How do you grip a protein surface where greasy side chains sit among charged ones, and exposed backbone runs alongside a helix? That is the problem posed by this site on the 2'-5' RNA ligase from Listeria, and our candidate is a 94-residue minibinder. Every structure and binding effect here is computed, a presumably sensible guess from a structure prediction model, and nothing has been measured.

Here is the target: MYAIIALFDEPTEQKIKAIWYDLKRRGMSNYVDDMRHRLPHITIATYESLHHPQLVNKLIHFYKGQYEMNVEFHAVGSFLKSGVVFLAPTITKELLALHEKHHLMFDDYNHNPASHYLPGKWTPHTTLSSHLAAEKLGHVFQYSVKLAPIKGKITSIALIESIQGNRVEIIFRKRLKKI

And here is the starting binder, the chain we mutate: MELMGRSENRFLFDAEEDGVEFVISVTKDGEAWLKVYREREDGVDPLFNGNPKVNPKEKTYELNKDNLPEELKDDVDEFIEEVLERLKKELAKQ

Modelled complex:
Amino acid sequence: MYAIIALFDEPTEQKIKAIWYDLKRRGMSNYVDDMRHRLPHITIATYESLHHPQLVNKLIHFYKGQYEMNVEFHAVGSFLKSGVVFLAPTITKELLALHEKHHLMFDDYNHNPASHYLPGKWTPHTTLSSHLAAEKLGHVFQYSVKLAPIKGKITSIALIESIQGNRVEIIFRKRLKKI
Amino acid sequence: MELMGRSENRFLFDAEEDGVEFVISVTKDGEAWLKVYREREDGVDPLFNGNPKVNPKEKTYELNKDNLPEELKDDVDEFIEEVLERLKKELAKQ
Repeated sequence: MYAIIALFDEPTEQKIKAIWYDLKRRGMSNYVDDMRHRLPHITIATYESLHHPQLVNKLIHFYKGQYEMNVEFHAVGSFLKSGVVFLAPTITKELLALHEKHHLMFDDYNHNPASHYLPGKWTPHTTLSSHLAAEKLGHVFQYSVKLAPIKGKITSIALIESIQGNRVEIIFRKRLKKI
Repeated sequence: MELMGRSENRFLFDAEEDGVEFVISVTKDGEAWLKVYREREDGVDPLFNGNPKVNPKEKTYELNKDNLPEELKDDVDEFIEEVLERLKKELAKQ
């Protein structure tokens, strides 16, 4: 499985990683350790199968003219029946446009019409923890609602590969243009 | 040169010089792809694609340069040589 993810500036990345480590220190979540080199992100799209050298060429061409954008987190959420707690970004015109333009350009790669990352089905989020049992879900959520808002930037787009559901490989990363 | 990303078995490095972008994706086993391109206001010019094999321990690499423009040969060699040095350091980090 492959994903296109939006990545943050370094200060925002470090703030979210600090939250992951604090959750571990408190015994609430091992999300930070479940996968080595894990990066905070917002998933734009997922693809089940593709020829990634050709996809990288399309990513270079499409994202050449894309600017960085501001991102703000003022809300926490949980997906129903999932064991997930996440930071919800403010839904700006720029974020929606990025997602819509991406899917317009890369529609030929879509093989799963039930995907939650398709236009009209997308709930943008940055995961704080996952695979939580019901008891720990409540504790993580109560911790998370006390966080200060996070303000930062989306500064790059990456292509990643998830292998056997437990390993992630970074295939390509492209910096967005500075304003 | 920047390390643009690291995962369990794959590293991504890039550099830019005079509007030319160099991007390499390389595994711990030394298998790689290299893309060299120029960004213009109205498009992207692909300049070279290759599949180098790198050996950071020996500081060597193999690359088919038949389709590599002459004016890029020194820049590509410099880029890959820096990749070899940086990759060796990253592999030593446990």

Round one is Ser7Tyr + Leu12Tyr, and computed binding goes down sharply. In the starting binder, the loop residue Ser7 hydrogen-bonds to the target's Glu169 and the backbone of its Ile170, while Leu12, on strand two, rests against target Phe172 and Arg173. With both tyrosines, the binder cannot be placed reliably. The rings may be too bulky, though we cannot tell which matters more.

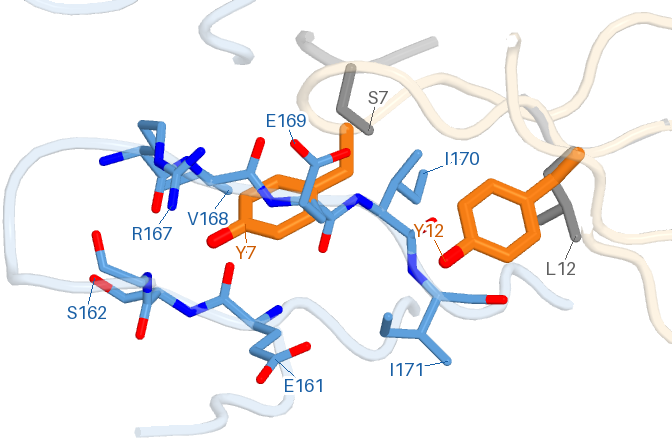
Ser7Tyr + Leu12Tyr laid onto the earlier pose near target Glu169, Ile170 and Ile171, with old side chains gray, new ones orange and target residues blue. Only one of the repeated predictions is pictured each time, with dashes for its possible hydrogen bonds; the description keeps to bonds found in a majority of the models.

Round two, again from the start, is Val23Ala + Gln94Asp, and the modelled interface improves. On strand three, alanine gives up valine's contact with target Phe172. At the binder's tail, a glutamine that only grazes target Arg36 becomes an aspartate that forms a salt bridge with it, and binder Arg6 gains a hydrogen bond to target His37. The new charge pair plausibly helps, but the mutations are not separated. We carry both forward.

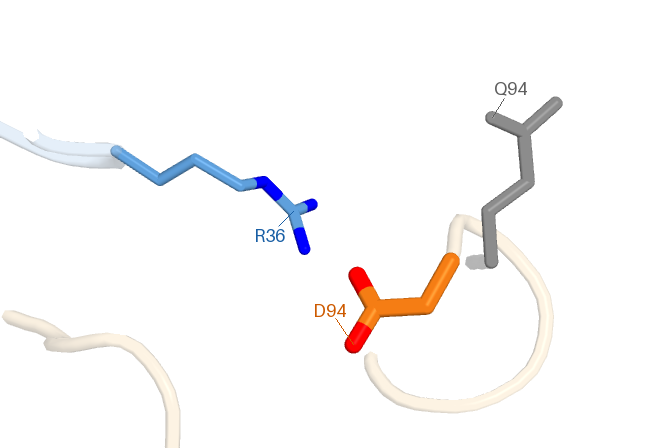
Gln94Asp beside target Arg36.

In round three, Glu2Lys + Met4Val + Phe48Tyr has a strongly negative predicted effect. On strand one, Glu2 pairs with target Arg175, and Met4 lies along that arginine and target Arg173; binder Phe48 has no lasting contact. The variant finds no convincing pose, perhaps because lysine puts a positive charge opposite an arginine.

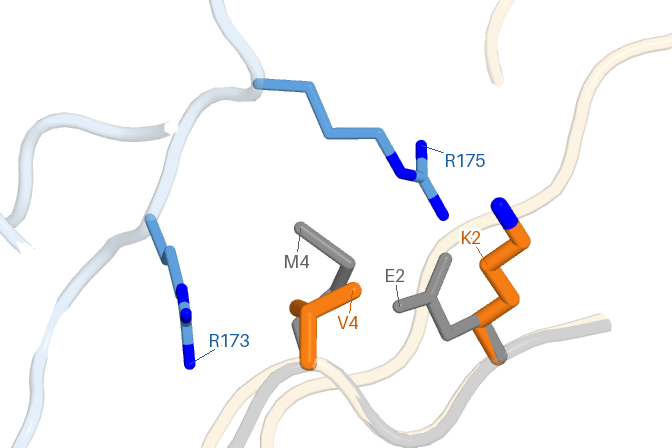
Met4Val + Glu2Lys overlaid on the earlier pose, with target Arg173 and Arg175.

Round four brings Glu41Asp + Asp94Lys, and computed binding goes down. Loop position 41 keeps its hydrogen bond to target Lys64, as we might expect of a bond made by backbone. Lys94, however, loses the salt bridge and hardly reaches target Arg36, so the charge reversal looks the likelier cause.

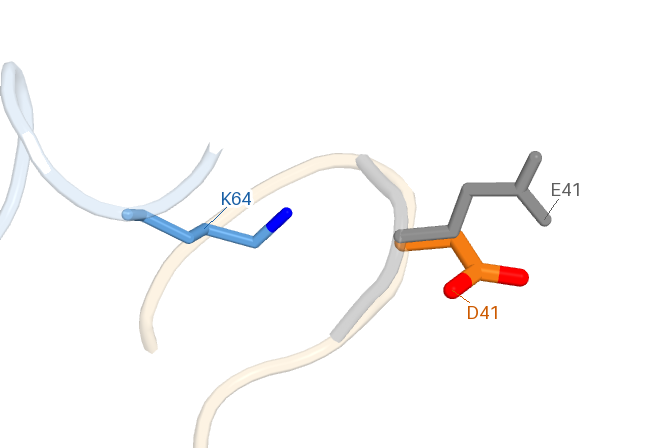
Glu41Asp next to target Lys64.

With Trp33Lys + Gly50Val in round five, the modelled interface deteriorates badly. In the best design so far, Trp33 on strand four covers the target's Val56, Ile171 and Phe172. Lysine keeps none of this packing, and position 50 on strand five makes no consistent contact either way. A slender, charged side chain is probably a poor substitute for a broad ring on that hydrophobic patch.

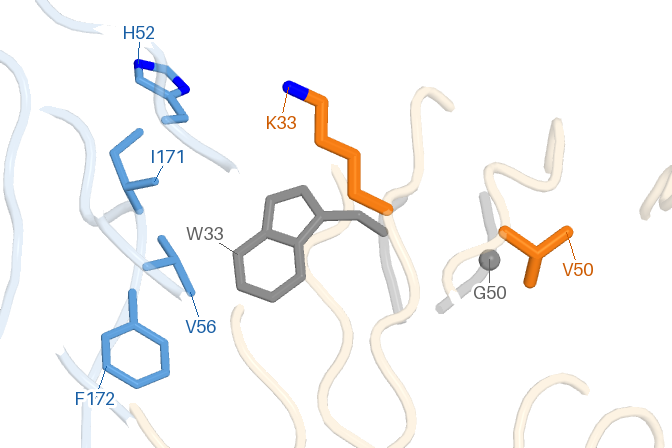
Trp33Lys + Gly50Val with target His52, Val56, Ile171 and Phe172.

Round six, Glu39Leu + Glu41Leu, sends computed binding far down. Glu39, on strand four, leans on target Lys64 and forms a salt bridge with target Lys174, while the backbone of Glu41 bonds to the same Lys64. No dependable complex emerges with the leucines, which suggests that this lysine-rich patch prefers acidic neighbours.

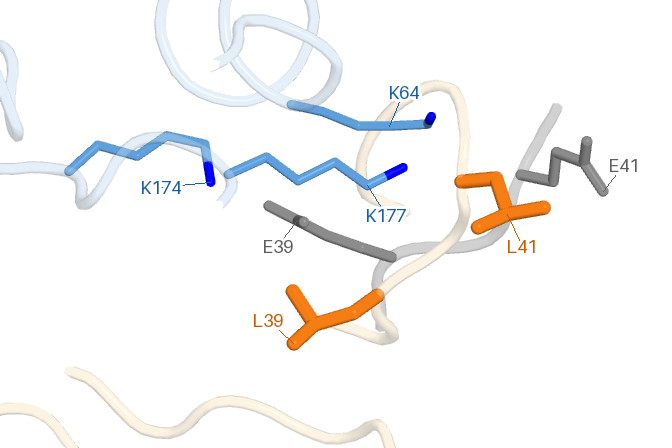
Glu39Leu + Glu41Leu placed on the earlier pose, near target Lys64, Lys174 and Lys177.

For round seven we have Arg6Asn + Arg10Phe, and the predicted effect is heavily negative. Arg6, on strand one, lies against target His37 and hydrogen-bonds to it. Arg10, on strand two, bonds through its backbone to target Glu169 and touches target Ile171. The variant's position is uncertain; asparagine may lack the reach, or a rigid ring may not fit where arginine can bend.

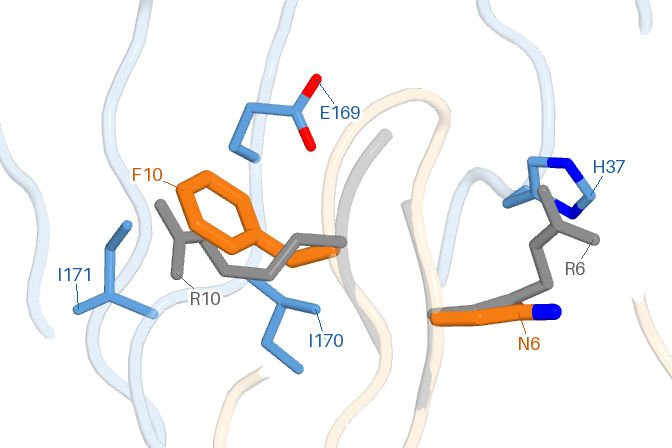
Arg10Phe + Arg6Asn superimposed on the earlier pose, with target His37, Glu169 and Ile171.

Round eight tries Arg6Tyr + Leu12Thr, and the modelled interface deteriorates severely. In the best design so far, Leu12 nestles against the target's strand from Ile170 through Arg173. Threonine is shorter and more polar, and tyrosine may not reproduce arginine's hold on target His37. Either could explain why no trustworthy pose remains.

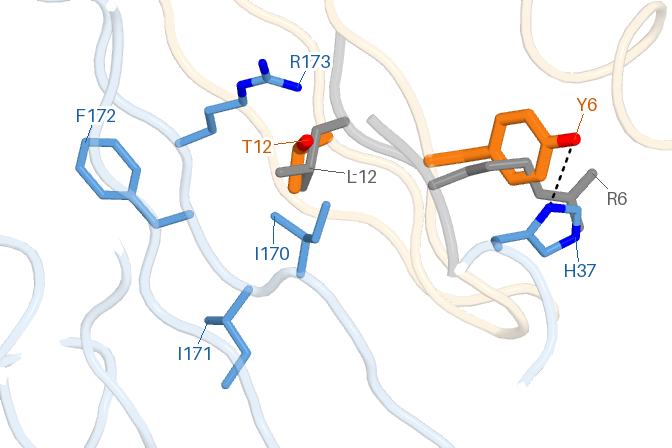
Leu12Thr + Arg6Tyr with target His37 and Ile170 through Arg173.

In round nine, Ser7Tyr + Asn9His + Tyr37Met takes computed binding steeply down. Ser7 and strand two's Asn9 both hydrogen-bond to target Glu169, while the binder's Tyr37, on strand four, meets Ile60 on the target's helix. The variant has no well-defined placement. Larger rings around the glutamate may upset those bonds, though losing the helix contact could also matter.

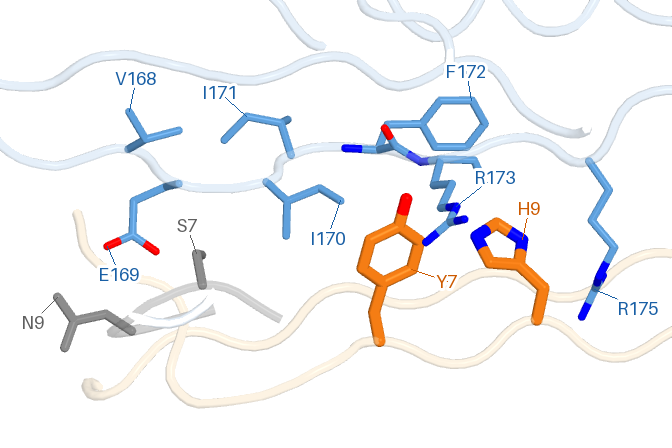
Ser7Tyr + Asn9His on the earlier pose, along target Val168 through Arg173.

Round ten is Glu2Trp + Met4Trp + Ser7Gln, with a large negative predicted effect. It removes the acid that pairs with target Arg175, swaps the flexible methionine beside target Arg173 for a bulky ring, and lengthens the side chain facing target Glu169. Glutamine can still hydrogen-bond, but perhaps not at serine's short range. Without a reliable pose, we cannot divide the blame.

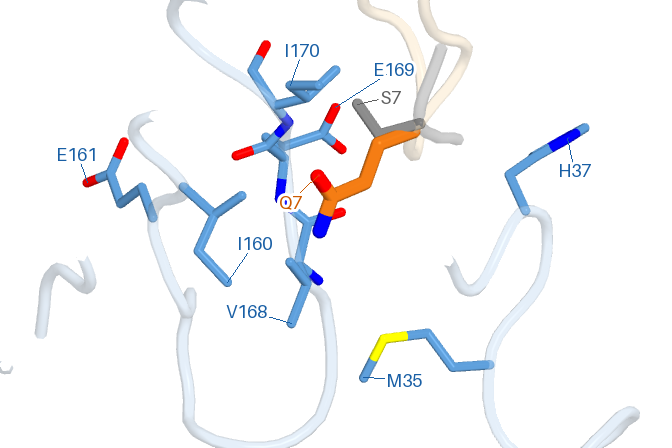
Ser7Gln laid onto the earlier pose, near target His37, Glu169 and Ile170.

Next comes round eleven, Met4Gln + Asn9Leu + Arg10Met, where the modelled interface deteriorates greatly. The original residues all make backbone hydrogen bonds, Met4 to target Arg173 and the others to target Glu169. Such bonds could in principle survive mutation, yet the binder no longer settles convincingly. Side chains presumably matter too, and leucine cannot supply asparagine's additional bond to the glutamate.

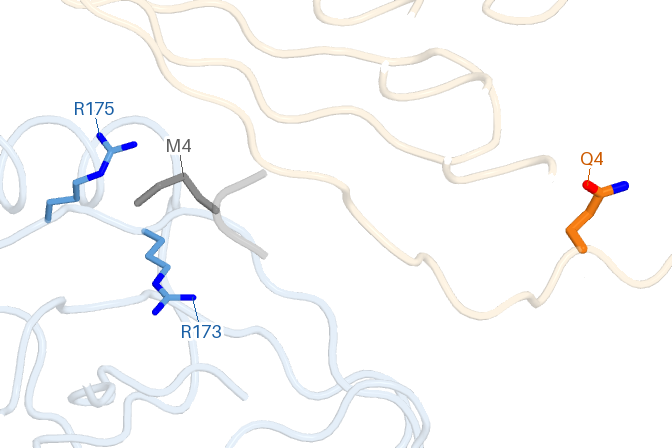
Met4Gln overlaid on the earlier pose, beside target Arg173 and Arg175.

Round twelve brings Lys35Leu + Lys59Gln + Asn64Asp, and computed binding goes up sharply. On strand four, Lys35 touches target Val56 and hydrogen-bonds to target Asn57; leucine gives up that bond and only brushes target Val56 and Ile60. Meanwhile, binder Trp33 trades the target's Ile171 and Phe172 for its His52 and Pro53. Binder positions 59 and 64 have no regular partner on the target, before or after.

Perhaps removing a charge beside the hydrophobic helix face lets the tryptophan sit better, or perhaps a more negative binder suits this basic site. The contacts alone do not explain so large a gain. All three mutations go forward.

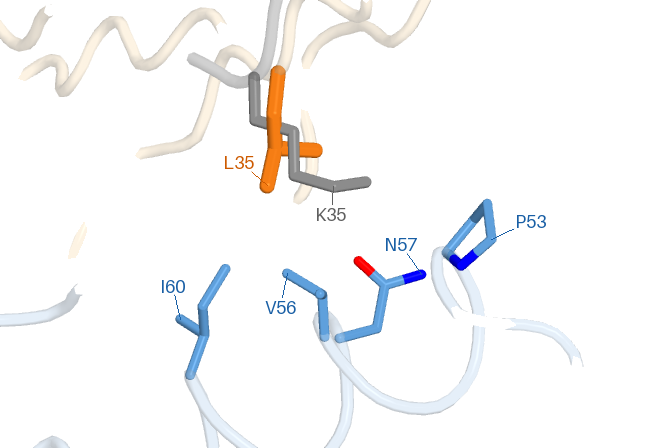
Lys35Leu facing target Pro53, Val56, Asn57 and Ile60.

In round thirteen, the predicted effect of Ser7Tyr + Asp42Ser is strongly negative. Ser7 fits closely against the target's Glu169 and Ile170, hydrogen-bonding to both, whereas the loop residue Asp42 only skims target Lys64. As in the earlier variants with Tyr7, there is no credible pose. That points to crowding at position 7, although the tyrosine is never tested alone.

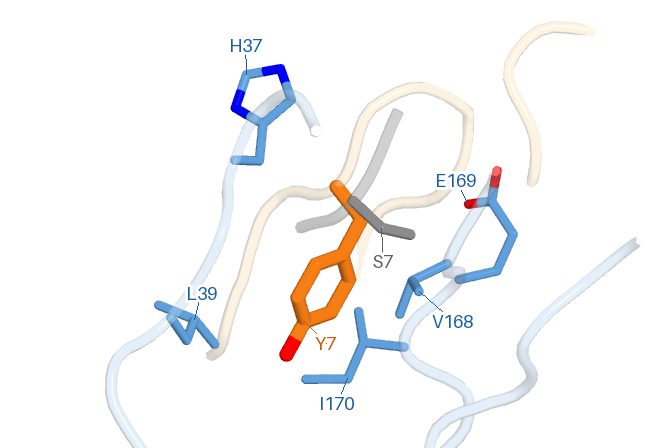
Ser7Tyr set on the earlier pose, with target His37, Glu169 and Ile170.

Round fourteen combines Met4Val + Val44Pro + Leu63Val, and computed binding goes a long way down. Val44, on strand five, sits against the target's Ile60, His61 and Lys64. Met4 lines the target's arginines, and binder Leu63 has no persistent contact. Proline lacks a backbone hydrogen-bond donor and often disrupts strands, making it a suspect, but the pose is too uncertain to check.

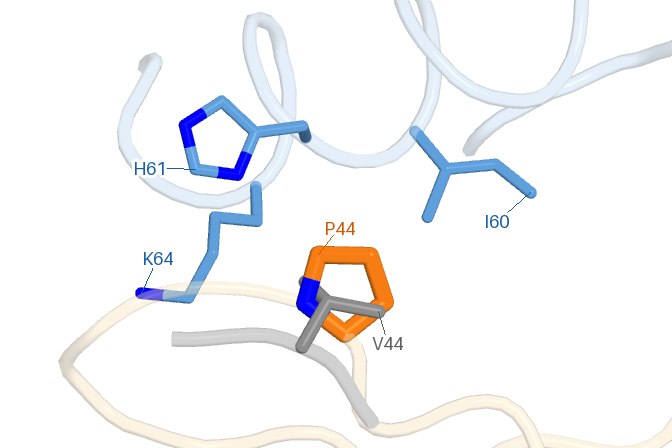
Val44Pro with target Ile60, His61 and Lys64.

With Ser25Trp + Val44His in round fifteen, the modelled interface deteriorates drastically. Ser25, on strand three, just reaches target Ile171, and tryptophan needs far more room. Histidine puts a larger, polar ring where valine meets the target's helix. Either might hold the surfaces apart, and no clear bound arrangement appears.

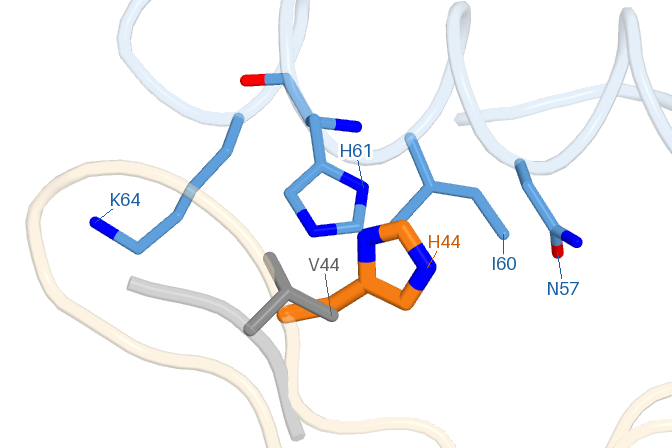
Val44His superimposed on the earlier pose, near target Asn57, Ile60, His61 and Lys64.

Round sixteen is Glu2Asn + Leu12Ile, and the predicted effect is negative. Asparagine loses the salt bridge to target Arg175, although binder Asp14 now forms one. Isoleucine keeps the target's Ile170 and Ile171 but lets go of its Phe172 and Arg173. Since leucine and isoleucine are isomers, that lost packing suggests that branching matters, though the missing charge may share the cost.

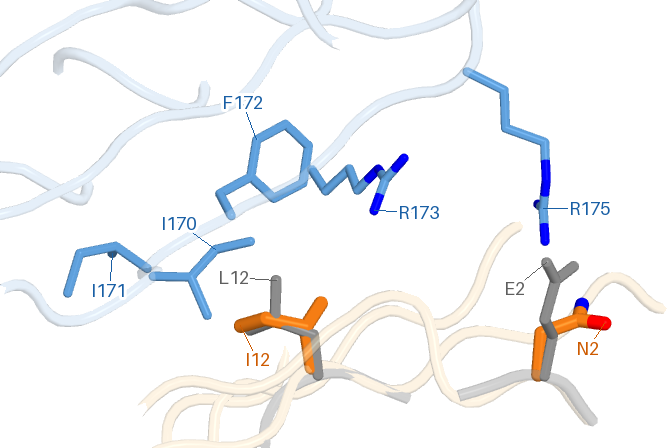
Leu12Ile + Glu2Asn with target Ile170 through Arg173, and Arg175.

In round seventeen, Met4Val + Ser25Asn leaves computed binding essentially unchanged. Valine retains the backbone bond to target Arg173 but loses methionine's packing. Asn25 hydrogen-bonds to the backbone of target Ile170 and Ile171 and rests on the latter. Elsewhere, binder Asp14 pairs with target Arg175 and binder Arg10 touches target Glu169, while binder Arg6 approaches the like-charged target Arg36. Gains and losses may cancel, and neither mutation is kept.

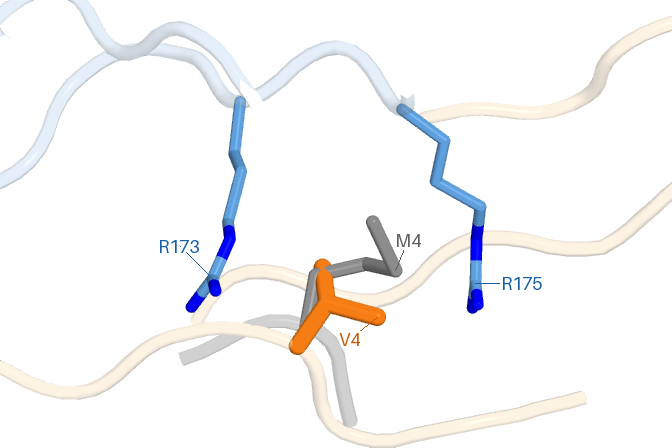
Met4Val beside target Arg173 and Arg175.

The best design overall is therefore the one from round twelve, carrying Val23Ala + Lys35Leu + Lys59Gln + Asn64Asp + Gln94Asp. Its interface is modelled with confidence, and its predicted binding is far better than that of the start.

Here is its sequence: MELMGRSENRFLFDAEEDGVEFAISVTKDGEAWLLVYREREDGVDPLFNGNPKVNPKEQTYELDKDNLPEELKDDVDEFIEEVLERLKKELAKD

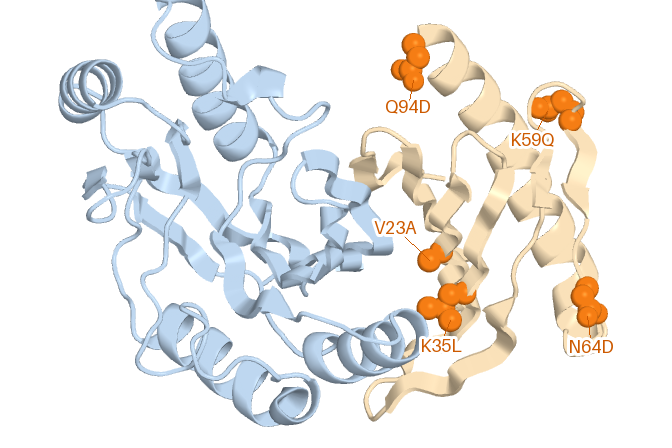
The whole final complex, with the target pale blue, the binder pale orange and side chains that differ from the start as orange spheres.

So what does this target want? Along its strand from Glu169 to Arg175, the predictions favor backbone hydrogen bonds from binder positions 4, 9 and 10, supported by a small serine at 7, a hydrogen-bonding asparagine at 9 and leucine at 12. Methionine at 4 adds packing, though valine is tolerated alongside Asn25. Against the target's helix, they favor a hydrophobic binder face of Trp33, Tyr37 and a compact Val44, with leucine at 35 as part of the best combination.

Around the rim, they favor binder Arg6 against target His37, and acids opposite the target's bases: Glu2 for Arg175, Glu39 for Lys174 and Glu8 for Arg36. An acid also seems preferable at binder position 94, although its salt bridge is not among the final contacts. The warnings all come from combined mutations, but the predictions discourage bulky residues at 7 or 25, reshaping 12 or 44, losing the ring at 33, and removing or reversing the negative charges that face the target's arginines and lysines.